Interviewer: What is the target?

Designer: An HxlR-family DNA-binding transcriptional regulator from Chitinophaga, possibly just one domain of it.

Interviewer: And the site?

Designer: A helical surface with a hydrophobic patch bordered by polar and charged residues. Every structure and outcome here is a model's prediction, with no experiment behind it.

Interviewer: The target sequence is: MQTYERKTPEDLDCGVTVFMKVLGAKWKPCIVDLINRGYKRPSEIHKQLIAATPRVVDMQLKELESYGIVCKKVHKGFPLHVDYSLTDMGKSLLPVIVSMDQWGAAYSGKVKKVSSGRQAASCMVSTTE

The starting nanobody, numbered sequentially along its chain, is: DVQLVESGGGLVQAGGSLRVSCAASGRTDNTFSIGWFRQAPGKEREFVAAIILILGSTYYADSVKGRFTISRDSAKNTVYLQMNSLKPEDTAVYYCAAKLSLFLKGLREPGGYDYWGQGTQVTVSS

Structure prediction before any mutation:
Amino acid sequence: MQTYERKTPEDLDCGVTVFMKVLGAKWKPCIVDLINRGYKRPSEIHKQLIAATPRVVDMQLKELESYGIVCKKVHKGFPLHVDYSLTDMGKSLLPVIVSMDQWGAAYSGKVKKVSSGRQAASCMVSTTE
Amino acid sequence: DVQLVESGGGLVQAGGSLRVSCAASGRTDNTFSIGWFRQAPGKEREFVAAIILILGSTYYADSVKGRFTISRDSAKNTVYLQMNSLKPEDTAVYYCAAKLSLFLKGLREPGGYDYWGQGTQVTVSS
């Protein structure tokens, strides 16, 4: 492996690559969940995602909109406000997000052990207590 | 916006079986899971079972695994809890609840659920 990241063109004929382009950011699955549950305004979404900055959440909302996952509706008036909703394409992601979460829950114990500072010598050895 | 009505509770002898039902109405299109909880007198409400509506996967408390089965009849918008090999310690008010969040976090905790039924009494005599 090279000592620095190599830039290569994305393989958009690969479905996993396409999927990661659309949904492969840290907060996007959570944003989709919140909108599905009825949190439509950016301020409502920000309140639920305390660990994320509003700027990062707003950037990821714009990306989801650009790929047609969410739809933005601007309500003119005083005050001006914006509501988001899922498109049909966005709703088609719900089973995928659920499956991702179930996998993560099933293997969370293993992942937490690695993350707690256990360092593999030569990358081969893991120990189970 | 989701209304849940339990039914099917009653008195049953130890070793017997009972099926309770949870009928859902109102806006059910964004419900992720239906869970069953129970509360015995003087105790906290505890998780019994849940079904993930979009995938059909099921989850059980250790105390009921192998004895209870949760299932769904989507045509009737109804979730069932089949309770077999009942024990006196299964005596409780059984509640169904609806969870809107897509994630398993909170599935086993009352605080993870958004809507609740009124409960149905199950009594297991020795």

How do they meet?

Designer: The binder's CDR3 lies across the target's Asp33, Arg37 and Leu94 to Gln102, while CDR1 and CDR2 also reach Val98. Swaps are always in the binder, made on the template, meaning the best design so far.

Interviewer: Take Tyr59Phe + Leu102Thr. Tyr59 grazes the target's Gln102, while Leu102 packs against its Asp33, Leu94, Ile97 and Val98. Does the variant stick better?

Designer: No, predicted binding is worse. Thr102 keeps the backbone hydrogen bond to Asp33 and adds another, but retains only Val98 from the hydrophobic patch. Phe59 makes no lasting contact. The extra bond probably cannot repay the lost packing.

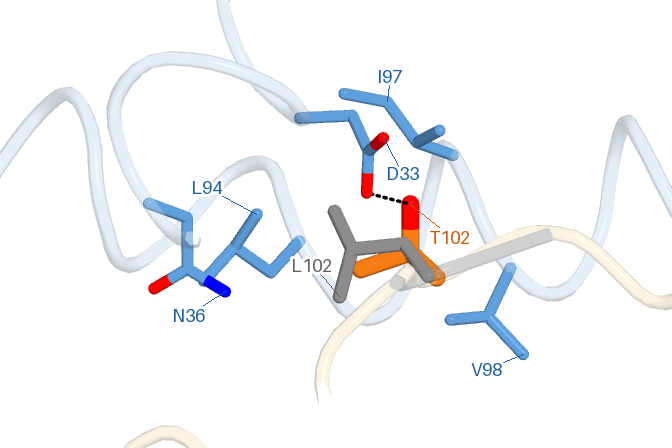
Leu102Thr near the target's Asp33, Leu94, Ile97 and Val98, with the old side chain gray, the new orange and target residues blue. Throughout, dashed lines are the polar contacts of just the one model drawn; some don't hold up in repeat predictions, and the text doesn't count them.

Interviewer: Asn30 brushes the target's Asn36 and Arg37, and Leu55 rests on its Val98. What does Asn30Ala + Leu55Tyr do?

Designer: It weakens modelled binding. Ala30 only skims Asn36. Tyr55 packs on the target's Pro95 and Val98 and hydrogen-bonds to Ser99 and the Pro95 backbone. However, the binder's Ile54 loses Leu94 and its Ser57 loses Gln102, so the ring may displace its neighbours.

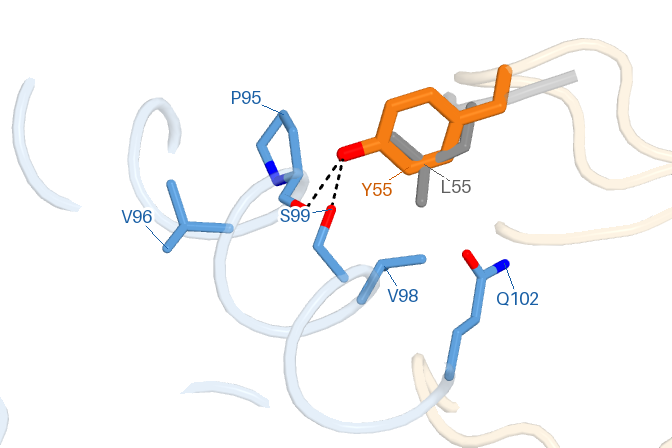
Leu55Tyr beside the target's Pro95, Val98, Ser99 and Gln102.

Interviewer: Evaluate Leu55Met + Leu102Tyr, replacing the leucine on the target's Val98 and the one in its hydrophobic patch.

Designer: Predicted affinity drops sharply, and no reliable binding arrangement emerges. Tyrosine may be too bulky for that patch, though the methionine could contribute.

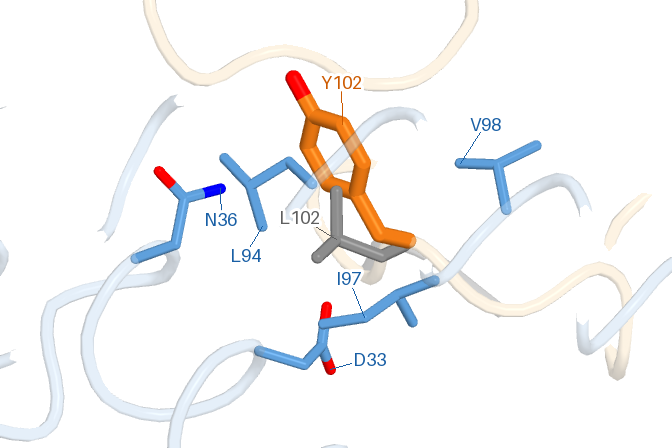
Leu102Tyr with the target's Asp33, Leu94, Ile97 and Val98.

Interviewer: Should I prioritize Leu55Gln + Tyr59Gln? The old residues touch the target's Val98 and, faintly, Gln102.

Designer: Yes, predicted binding rises, and this becomes the template. Gln55 keeps Val98 and hydrogen-bonds to the target's Ser99 and Gln102, which plausibly suits that polar rim. Gln59 has no steady partner. In CDR1, Arg27 gains a bond to the target's Asn36 and Thr31 reaches Leu94, while Phe32 leaves Val98. Neither swap can take sole credit.

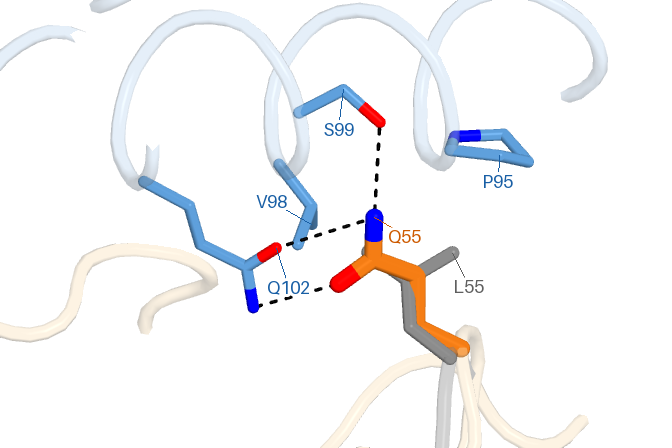
Leu55Gln near the target's Val98, Ser99 and Gln102.

Interviewer: Leu102 now covers the target's Asp33, Leu94 and Val98, and Phe103 its Cys30, Asp33, Ile97 and Asp101. Does Leu102Tyr + Phe103Asn bind more or less avidly?

Designer: Far less avidly, by prediction, with no trustworthy placement on the target. Altering both central hydrophobic residues probably removes the main anchor.

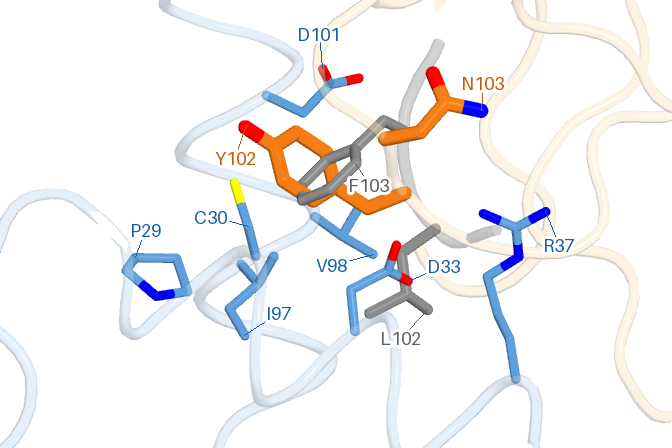
Leu102Tyr + Phe103Asn among the target's Cys30, Asp33, Ile97, Val98 and Asp101.

Interviewer: Ser101 hydrogen-bonds to the target's Asp33 and touches Arg37, next to Leu102 in the patch. Does Ser101Val + Leu102Arg favour binding?

Designer: The prediction strongly disfavours it, and the docking is uncertain. Valine lacks serine's hydroxyl, and arginine would bring charge onto a greasy surface. Either could matter.

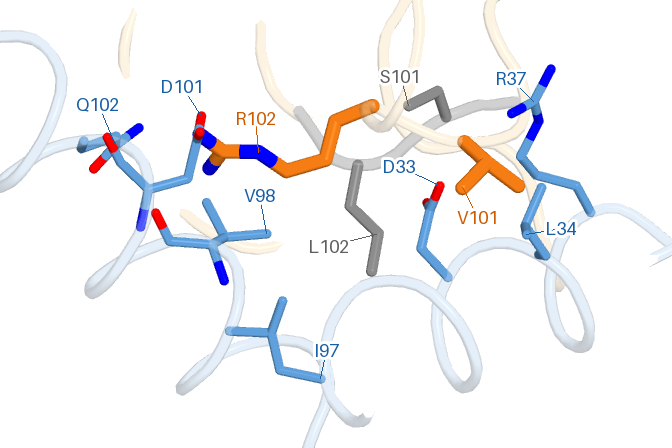
Ser101Val + Leu102Arg, laid onto the template's pose, near the target's Asp33, Arg37, Ile97 and Val98.

Interviewer: Does Ile52Glu + Ser101Asp improve the grip? Ile52 just reaches the target's Val98 and Gln102, and Ser101 contacts its Asp33 and Arg37.

Designer: No, computed binding worsens. Glu52 packs on Val98 and bonds to Gln102, but the binder's Gln55 trades that partner for the Pro95 backbone, and the recent CDR1 gains revert. Asp101 in the binder keeps Arg37 but loses the bond to Asp33, perhaps because the two acids repel.

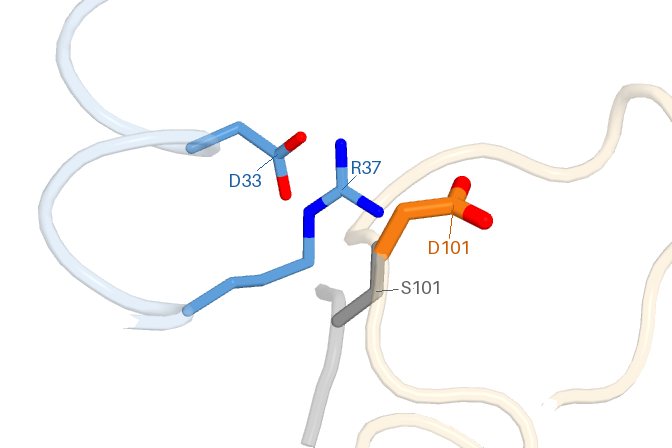
Ser101Asp beside the target's Asp33 and Arg37.

Interviewer: What does Phe32Ile + Ile54Val do? Phe32 has no stable contact now, and Ile54 lies on the target's Leu94, Pro95 and Val98.

Designer: It strengthens predicted binding and is carried forward as the template. Ile32 lightly touches the target's Asn36, Leu94 and Val98, and Val54 keeps Leu94 and Pro95. The binder's Asn30 now packs and hydrogen-bonds with Asn36, while Arg27 and Thr31 let go and Ser101 eases off Arg37. Smaller side chains may let CDR1 settle better.

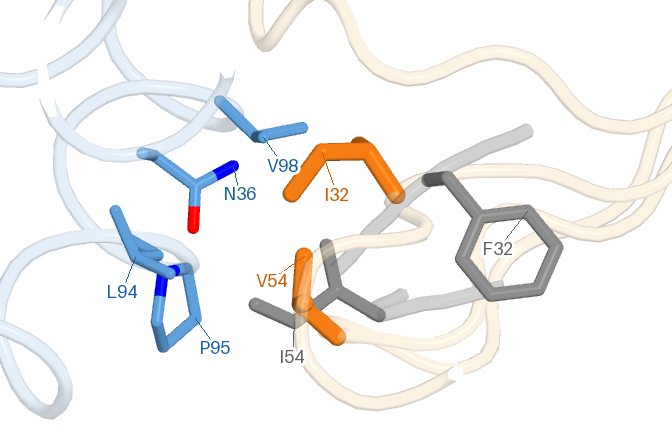
Phe32Ile + Ile54Val with the target's Asn36, Leu94, Pro95 and Val98.

Interviewer: Assess Gln55Leu + Leu102Gly. Gln55 bonds to the target's Ser99 and Gln102, and Leu102 sits against its Val32, Asp33, Leu94 and Ile97.

Designer: Modelled affinity decreases. Leu55 packs on the target's Pro95 and Val98, while Gly102 keeps only the backbone bond to Asp33. Nearby contacts shift both ways, but the emptied patch is the likeliest cost.

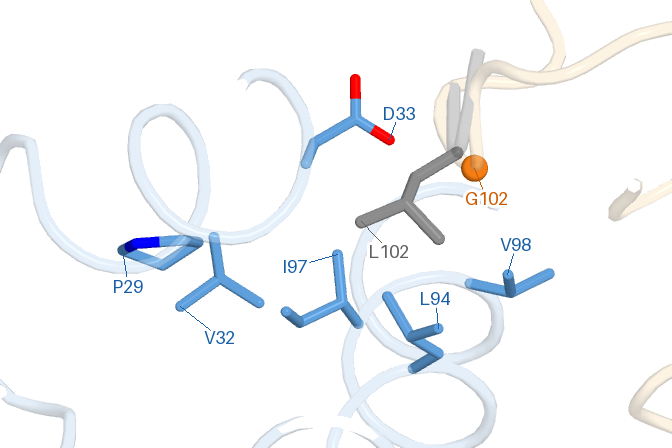
Leu102Gly near the target's Val32, Asp33, Leu94 and Ile97.

Interviewer: Is Ser33Thr + Gln55Leu worth prioritizing? The binder's Ser33 has no regular contact, and Gln55 has those bonds to the target's Ser99 and Gln102.

Designer: Yes, expected binding rises, making this the template. Leu55 exchanges the bonds for packing on the target's Pro95 and Val98, and Val54 slips off Leu94. Thr33 has no steady contact, so any effect is presumably indirect. Both Leu55 and Gln55 have now featured in gains, so the contacts alone don't explain this one.

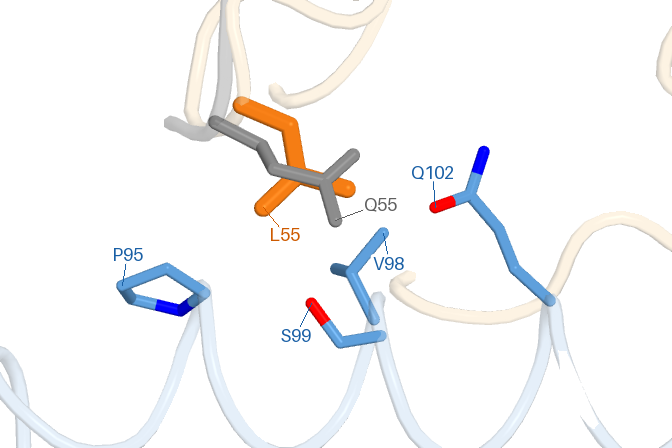
Gln55Leu beside the target's Pro95, Val98, Ser99 and Gln102.

Interviewer: Neither Gln59 nor Glu109 steadily touches the target. Is Gln59Arg + Glu109Arg more or less avid?

Designer: About equally avid in the model, so the template stays. Arg59 grazes the target's Gln102 and Arg109 finds no partner. Both charges seem too peripheral to matter.

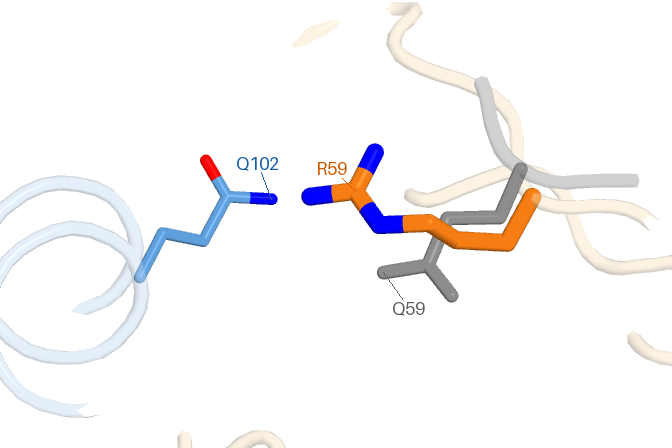
Gln59Arg with the target's Gln102.

Interviewer: Does Ser101Ile + Leu102Ile favour binding? Ser101 now skims the target's Asp33 and Arg37, and Leu102 covers its Asp33, Leu94, Ile97 and Val98.

Designer: The model disfavours it. Ile101 packs on Arg37. Ile102 holds Asp33 and Ile97 but misses Leu94 and Val98. Isoleucine branches nearer the backbone than leucine, so shape probably matters alongside hydrophobicity.

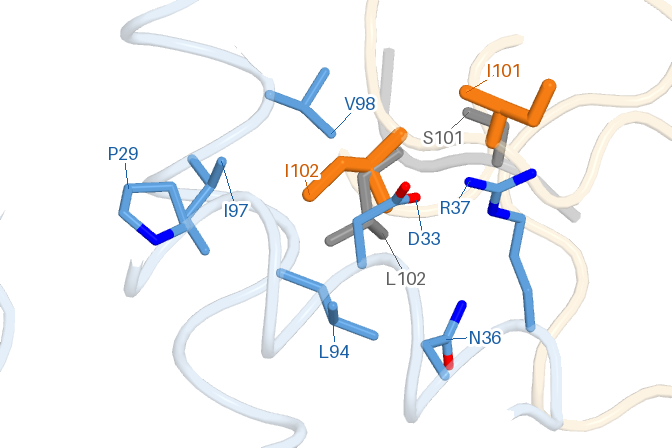
Ser101Ile + Leu102Ile among the target's Asp33, Arg37, Leu94, Ile97 and Val98.

Interviewer: Asn30 packs and bonds with the target's Asn36, and Ser101 lightly meets its Asp33 and Arg37. Does Asn30Ser + Ser101Leu stick better?

Designer: No, predicted binding is far worse. Ser30 keeps the hydrogen bonds but loses the packing. Leu101 leans on Arg37, and the binder's Phe103 loses the target's Ile97. Bulk at 101 may nudge CDR3 aside, though these modest shifts don't fully explain so large a fall.

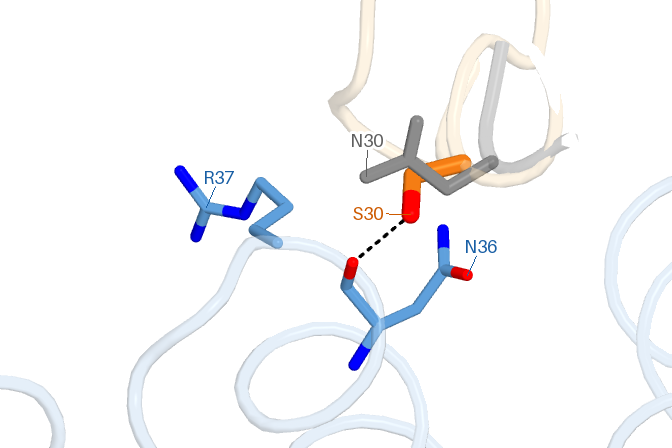
Asn30Ser near the target's Asn36 and Arg37.

Interviewer: What about Leu102Asn + Phe103Arg? Together the old residues cover the target's Cys30, Asp33, Leu94, Ile97, Val98 and Asp101.

Designer: It greatly weakens computed binding, leaving no dependable pose. Despite the nearby aspartates, polar and charged side chains apparently cannot replace this hydrophobic pair.

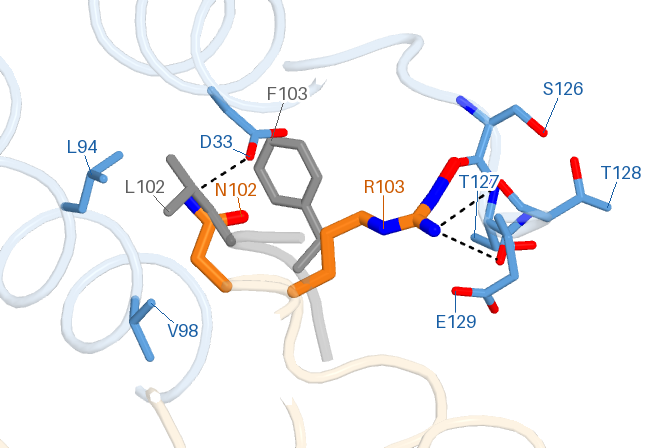
Leu102Asn + Phe103Arg with the target's Asp33, Leu94, Val98 and Ser126 to Glu129.

Interviewer: Evaluate Lys99Arg + Ser101Gly. Lys99 has no persistent contact, and Ser101 brushes the target's Asp33 and Arg37.

Designer: There is no discernible effect on predicted affinity, and the template is kept. Arg99 stays unengaged and Gly101 brushes the same residues. The binder's Asp29 gains a salt bridge to the target's Lys91, Ile32 meets Leu94 and Leu100 bonds to Asn36, while Asn30 loses its packing. Position 101 appears to tolerate shrinking.

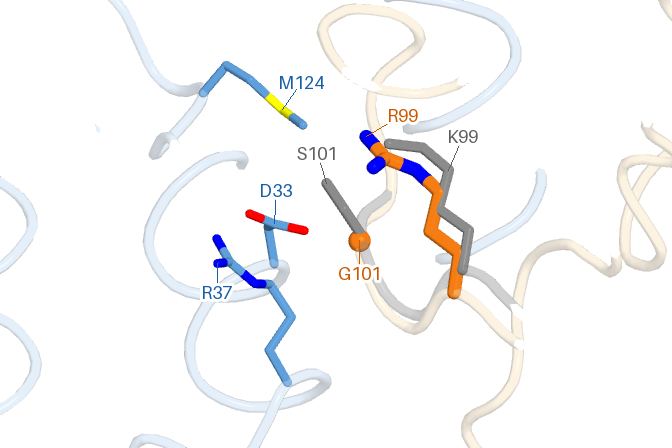
Lys99Arg + Ser101Gly near the target's Asp33 and Arg37.

Interviewer: Which design comes out best?

Designer: The one carrying Phe32Ile + Ser33Thr + Ile54Val + Tyr59Gln, with Leu55 restored. It is predicted to bind far better than the start, with a confidently modelled interface.

Its sequence is: DVQLVESGGGLVQAGGSLRVSCAASGRTDNTITIGWFRQAPGKEREFVAAIILVLGSTQYADSVKGRFTISRDSAKNTVYLQMNSLKPEDTAVYYCAAKLSLFLKGLREPGGYDYWGQGTQVTVSS

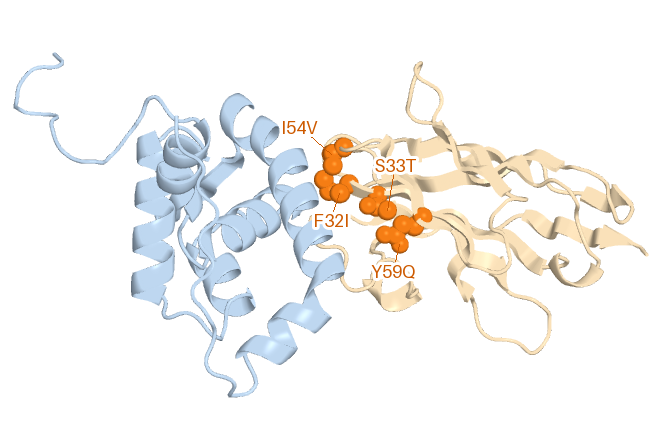
The final complex, target pale blue and binder pale orange, with side chains that differ from the start as orange spheres.

Interviewer: So what does this target want?

Designer: The predictions favour a hydrophobic CDR3 anchor: Leu102 on the target's Leu94, Ile97 and Val98, and Phe103 against its Cys30, Asp33, Ile97 and Asp101. Backbone bonds from Leu102 and Leu104 engage those two aspartates, and Leu100 rests on Arg37. Around this, they favour the binder's Asn30 on the target's Asn36, and aliphatic Val54 and Leu55 over Pro95 and Val98, though Gln55 also serves.

They suggest keeping binder position 101 small, as serine or glycine, and avoiding bulk or acid there. Above all, they argue against replacing Leu102 or Phe103. Swaps always came in pairs, so each single-position preference is an inference, but every variant that disturbed this anchor fared worse.